Client: I have a nanobody designed against a bacterial GIY-YIG domain-containing protein. How does it sit?

Target sequence: MNKGLYILKIRLKEGQEIAVGALGSAYFPSGLYVYVGSAQKGLKARIKRHLARHKRLFWHIDYLLEKAEVIGIESLAGSKEKECVLSQKFCHSGGKVVMKGFGASDCSCPTHLYYLGHPSSE

Starting nanobody: QVKLEESGGGLVQAGGSLRLSCAASGSTVSNLRVGWFRQAPGKEREFVADIYWSDGSTYYADSVKGRFTIYRDNYKNTVYLQMNSLKPEDTAVYYCNAGDSVTQREYWGQGTQVTVSS

Backbone model:
Amino acid sequence: MNKGLYILKIRLKEGQEIAVGALGSAYFPSGLYVYVGSAQKGLKARIKRHLARHKRLFWHIDYLLEKAEVIGIESLAGSKEKECVLSQKFCHSGGKVVMKGFGASDCSCPTHLYYLGHPSSE
Amino acid sequence: QVKLEESGGGLVQAGGSLRLSCAASGSTVSNLRVGWFRQAPGKEREFVADIYWSDGSTYYADSVKGRFTIYRDNYKNTVYLQMNSLKPEDTAVYYCNAGDSVTQREYWGQGTQVTVSS
């Protein structure tokens, strides 16, 4: 309960340029995203902070969530070492990298945020 | 790599004061947000307060506003939590927590017990 992996499902309604702290700016197309994270302690608190509407910007994901909405959350058992493995599965399943280095600095993963495009309906 | 060492916990009567310390060591502290969470037995870990090292800005949980003050000492690379007007419900293990804005890594201390007797 205090430790594990999580996946945020995120919707960005309008494509836009987003500045992501010191990582820089990139264009984020509208549509669906997944973000993979982990917590060694305080998993519930970490997720609660992601859902908060009025928070100070610090983590890369905070900058996206200022413009976008969390529409789903999954929690999974696993250690921090498995975070990159889970993230890479989205890449291999057709997720696209919008911003290299997003949320991923403790391993060789290109990103922990993947763009999935639009839902099946136009 | 960042290491966090807490100190300053203990036993105090209601209405009393304690000051917790969290010494940060490792690479660049200026990238850090450093703060405190607490966990009482049988309860979930909850946010208490934090401070951005870069500009000194602070944020507090509603339950501690006006009673707790967080501040930093740049010479010692240490963050302090001054806890005044302590109540029995403040009894918990207090954990130092840091986030690094560049590496996106999070770090936890081992915790220090605070016990407030009635």

Consultant: Every structure and binding effect here is a computed estimate that experiments would have to confirm. Numbering runs sequentially along each chain, without an antibody scheme.

The nanobody's Arg33 (CDR1), Tyr52 (CDR2) and Ser101 (CDR3) gather around the target's loop residue Phe58, while Asp50 in CDR2 forms a salt bridge with target Arg56. In CDR3, Gln104 lies against target Trp59, His60 and Gly103, Arg105 pairs with target Asp106, and Glu106 with target Arg46. Framework residues reach the target's Lys41 and Lys44.

Client: What happens when the nanobody takes Tyr52 to Leu and Ser101 to Asn?

Consultant: Predicted affinity is higher, so this becomes the working design. Leucine keeps the contact with target Phe58 but gives up tyrosine's contacts with Arg56 and the Leu57 backbone. Asn101 still meets Phe58. Gln104 gains a hydrogen bond to target His60, and framework Trp108 one to the target's Lys41 backbone. The pair may let the nanobody settle more closely.

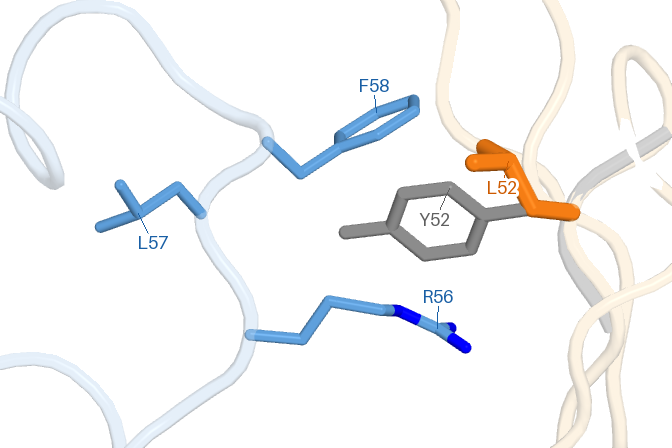
Tyr52 to Leu beside target Arg56, Leu57 and Phe58, with the old side chain gray, the new one orange and the target blue. In every panel, a dashed line is a polar contact in that particular model; the discussion ignores those that don't recur across predictions.

Client: And Asp50 to Glu with Asp100 to Gly?

Consultant: The predicted effect is strongly negative. No reliable binding arrangement emerges. Asp50 paired with target Arg56, while Asp100 only grazed Phe58 and Trp59. Glutamate keeps the charge, so I suspect glycine loosens CDR3.

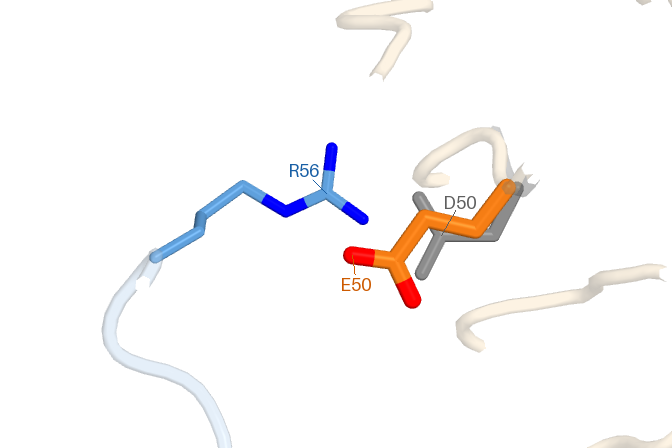
Asp50 to Glu near target Arg56, overlaid on the earlier pose.

Client: What about Gly99 to Phe and Gln104 to His?

Consultant: That is computed to be very unfavorable, and the nanobody's placement becomes uncertain. Gly99 skimmed target Phe58 and Trp59, where a ring may not fit. Histidine may also fail to reproduce glutamine's hydrogen bonds to target His60.

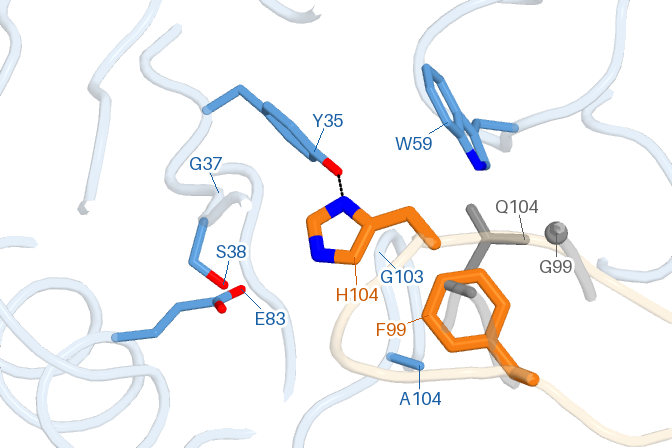
Gln104 to His and Gly99 to Phe, with target Trp59, Gly103 and Ala104.

Client: Ser57 to Arg with Gln104 to Met?

Consultant: Predicted affinity is much lower, with no dependable pose. Methionine lacks the amide of Gln104, which bonded to target His60, and arginine puts positive charge where serine brushed target Arg56. Either could contribute.

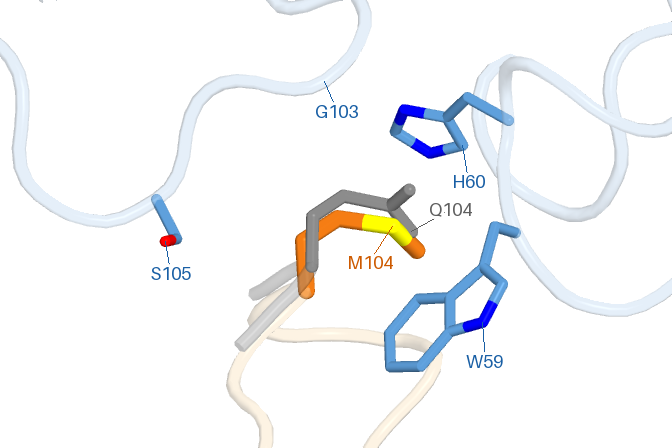
Gln104 to Met among target Trp59, His60, Gly103 and Ser105.

Client: How do Asn31 to Arg and Asp50 to Glu fare?

Consultant: Predicted affinity is essentially unchanged, so the working design stays. Position 31, in CDR1, goes from grazing target Phe58 to no consistent contact. Glu50 keeps the salt bridge and also rests against target Arg56. Its tolerance here casts more suspicion on the earlier Gly100.

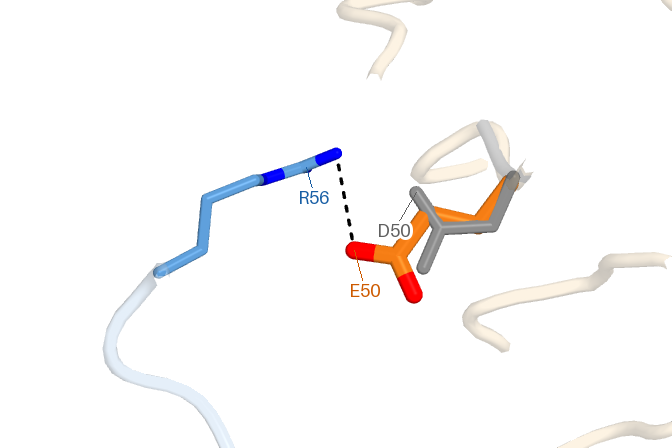
Asp50 to Glu beside target Arg56.

Client: Ser57 to Tyr and Asn101 to His?

Consultant: The modelled interaction gets weaker. Tyr57 adds packing and a backbone hydrogen bond to target Arg56, and His101 still meets Phe58. However, Gln104 loses a hydrogen bond to target His60, which may outweigh those gains.

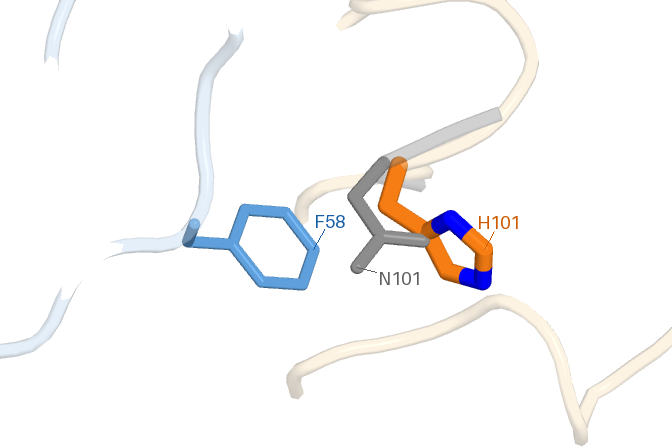
Asn101 to His beside target Phe58.

Client: Leu32 to Ser with Gln104 to Arg?

Consultant: The predicted effect is sharply negative, leaving no trustworthy pose. Leu32 hardly reached target Phe58, though it may support CDR1. Arginine is longer than glutamine and charged, so it may not suit the niche by target Trp59 and His60.

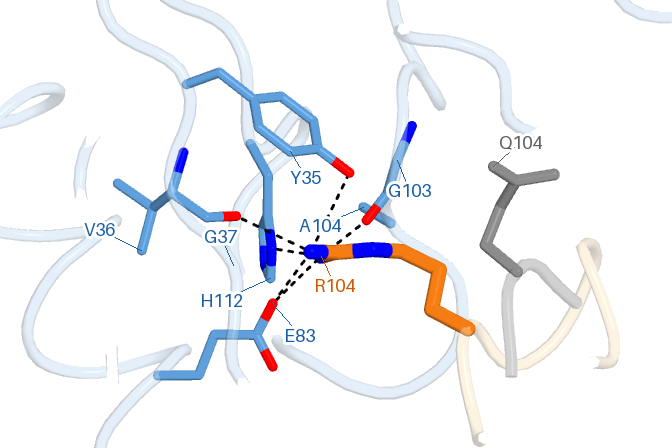
Gln104 to Arg, with target Tyr35, Glu83, Gly103 and Ala104.

Client: What if Asn101 goes to Phe and Glu106 to Gln?

Consultant: Predicted affinity is far lower, and the complex is poorly defined. Neutral glutamine cannot keep Glu106's salt bridge to target Arg46, and phenylalanine may crowd the spot where asparagine met target Phe58.

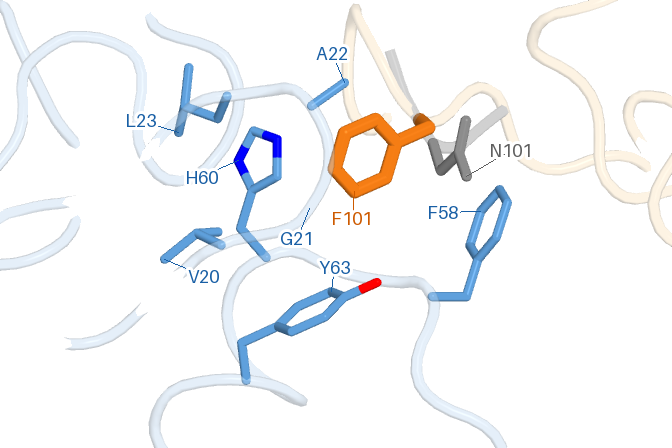
Asn101 to Phe, with target Phe58, His60 and Tyr63.

Client: And Asn101 to Phe with Gln104 to Leu?

Consultant: The modelled interaction gets much weaker, again without a convincing pose. Both amides become hydrophobic groups. Leucine's side chain cannot hydrogen-bond to target His60, but Phe101, replacing the residue against target Phe58, could equally be responsible.

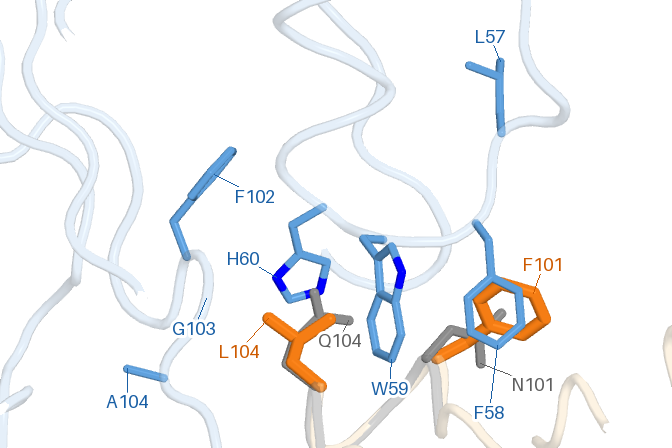
Gln104 to Leu and Asn101 to Phe, overlaid on the earlier pose near target Phe58, Trp59 and His60.

Client: Thr58 to Trp and Glu106 to Leu?

Consultant: This candidate is computed to be highly unfavorable. Position 58, in CDR2, only brushes target Arg56 either way. Leu106 lies against target Arg46 and Trp59 but forfeits the salt bridge, suggesting that packing cannot replace the charge pairing.

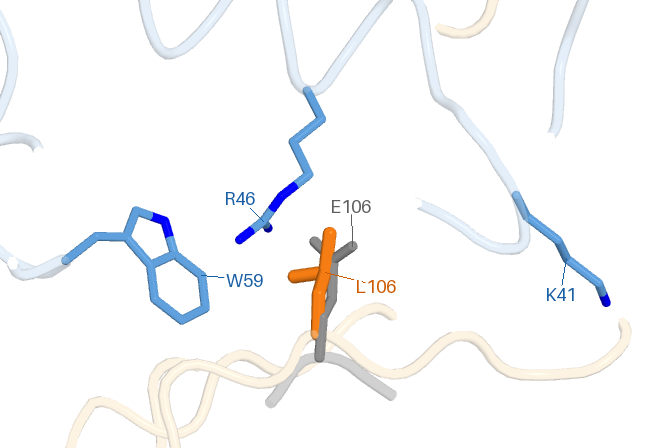
Glu106 to Leu among target Lys41, Arg46 and Trp59.

Client: Asp50 to Gln with Thr103 to Ile?

Consultant: Predicted affinity is much lower, and no clear placement survives. Glutamine removes the charge that paired with target Arg56. Isoleucine removes a hydroxyl where CDR3's Thr103 rested on target Asp106. Their effects cannot be separated.

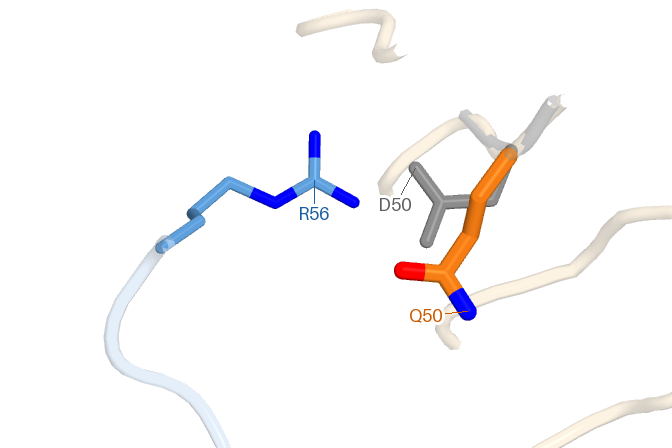
Asp50 to Gln near target Arg56, overlaid on the earlier pose.

Client: How about Asn31 to Arg and Tyr59 to Ile?

Consultant: The predicted effect is positive, and both swaps join the working design. Arg31 merely grazes target Phe58, as asparagine did. In CDR2, Tyr59 had only slight contact with target Arg56 in the preceding design, whereas Ile59 sits against it, plausibly along its hydrocarbon stem. That is the likelier contribution, though it is not isolated.

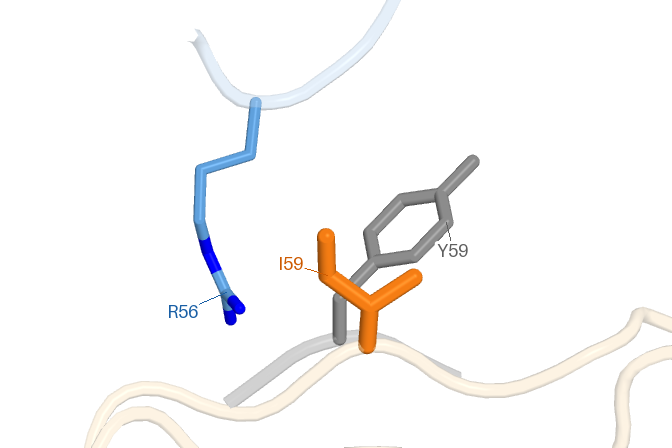
Tyr59 to Ile beside target Arg56.

Client: Asp50 to Gln and Ser57 to Tyr?

Consultant: The modelled interaction gets far weaker, with the pose left unresolved. Asp50 had a salt bridge to target Arg56, and Ser57 now had a backbone hydrogen bond to it. Tyr57 allowed a pose earlier, while neither Gln50 candidate does, which points toward the missing charge.

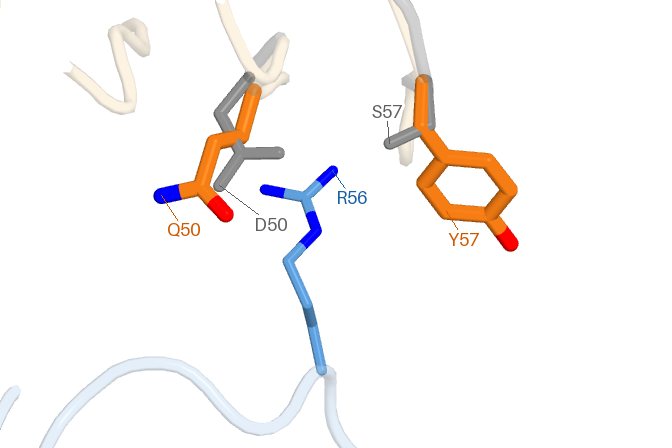
Ser57 to Tyr and Asp50 to Gln near target Arg56, overlaid on the earlier pose.

Client: What about Leu52 to Asp with Ser57 to Arg?

Consultant: Predicted affinity is lower. Asp52 gains a salt bridge to target Arg56 but abandons leucine's packing on Arg56 and Phe58. Arg57 trades the backbone hydrogen bond for contact with Arg56, which nanobody Arg33 now meets too. Lost hydrophobic cover and crowded positive charges may cancel the new bridge.

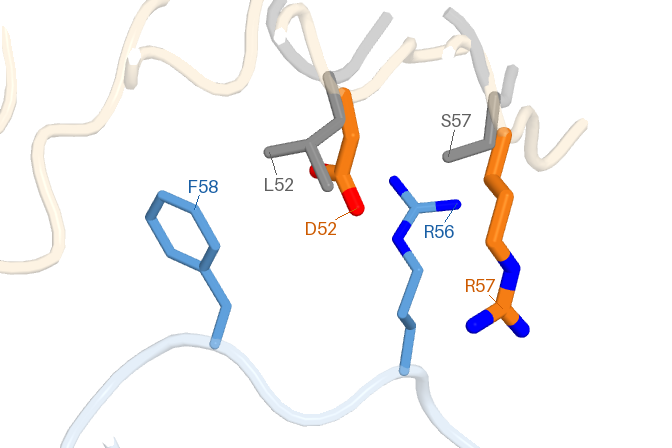
Leu52 to Asp and Ser57 to Arg beside target Arg56 and Phe58.

Client: Suppose Leu52 goes back to Tyr and Asn101 to Ser?

Consultant: The reversal is computed to be strongly unfavorable. Both positions keep their packing partners, but the bonding around target Arg56 shifts. The nanobody's Asp55 takes over the salt bridge from Asp50, and Ser57 exchanges its backbone hydrogen bond for a side-chain one. The bulkier tyrosine may displace that arginine.

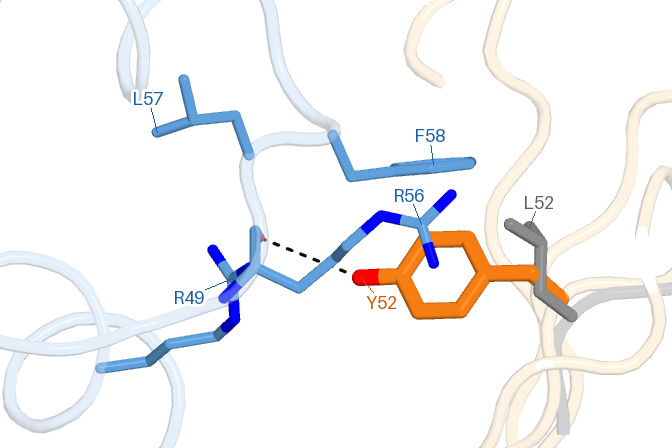
Leu52 to Tyr, with target Arg49, Arg56, Leu57 and Phe58.

Client: Asn101 to Ser with Gln104 to Glu?

Consultant: The predicted effect is heavily negative. Ser101 still meets target Phe58. Glu104 keeps glutamine's packing and its bond to the target's His60 backbone, but loses the bond to that histidine's side chain. Enclosing a charge there may be costly, though serine could share responsibility.

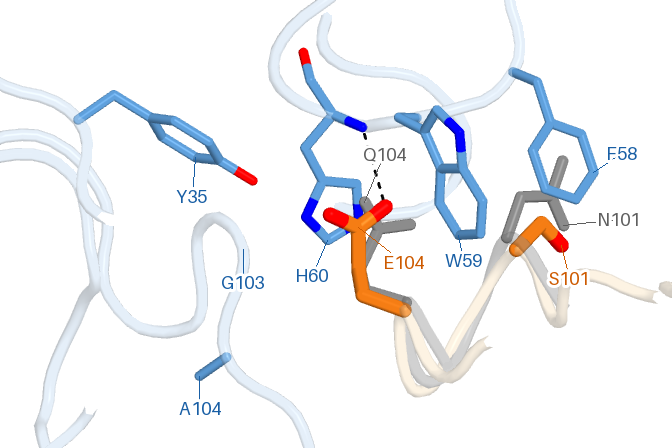
Gln104 to Glu and Asn101 to Ser among target Phe58, Trp59, His60 and Gly103.

Client: And Arg33 to Met with Asp50 to Glu?

Consultant: The modelled interaction gets stronger, so both swaps are kept. Met33 covers target Arg56 as well as Phe58 and removes a positive charge near that arginine. Glu50 preserves the salt bridge. Ser57 adds a hydrogen bond to Arg56, and framework Phe37 reaches target Ala45. Glu50's earlier pairing made little difference, hinting at methionine, though the two may cooperate.

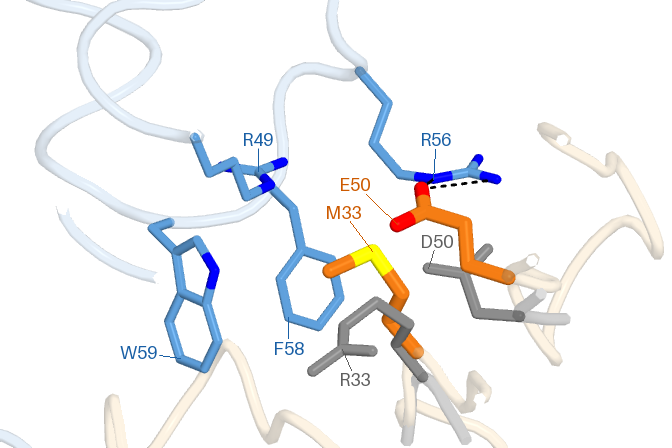
Arg33 to Met and Asp50 to Glu, with target Arg49, Arg56, Phe58 and Trp59.

Client: Which design comes out best overall?

Consultant: That one, carrying Arg31, Met33, Glu50, Leu52, Ile59 and Asn101. Its predicted affinity is far higher than at the start, and its interface is modelled with confidence.

Final nanobody: QVKLEESGGGLVQAGGSLRLSCAASGSTVSRLMVGWFRQAPGKEREFVAEILWSDGSTIYADSVKGRFTIYRDNYKNTVYLQMNSLKPEDTAVYYCNAGDNVTQREYWGQGTQVTVSS

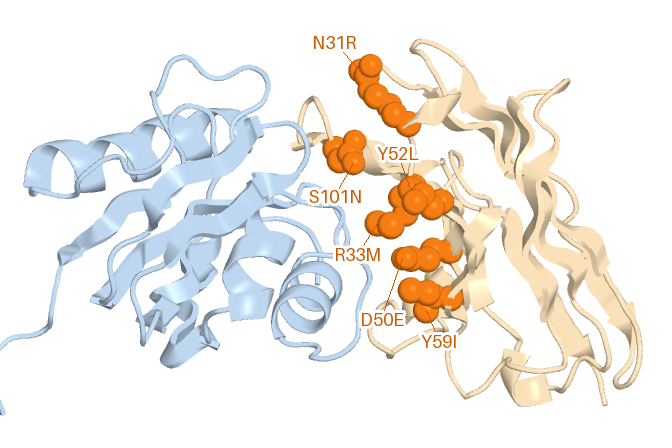
The final complex, with the target pale blue, the nanobody pale orange and changed side chains as orange spheres.

Client: So what does this target want from a binder?

Consultant: Around target Arg56 and Phe58, the predictions favor an acid at nanobody position 50, non-aromatic hydrophobic side chains at 33, 52 and 59, small Ser57 and polar Asn101. They favor Gln104 for hydrogen bonding to target His60, and Glu106 opposite target Arg46. The nanobody's Glu44, Arg105 and Trp108 complete the interface at target Lys44, Asp106 and Lys41.

They argue against replacing Gln104, neutralizing position 50 or 106, and placing bulky residues at 57 or 101. Because the swaps came in pairs, these preferences are inferred from patterns across candidates.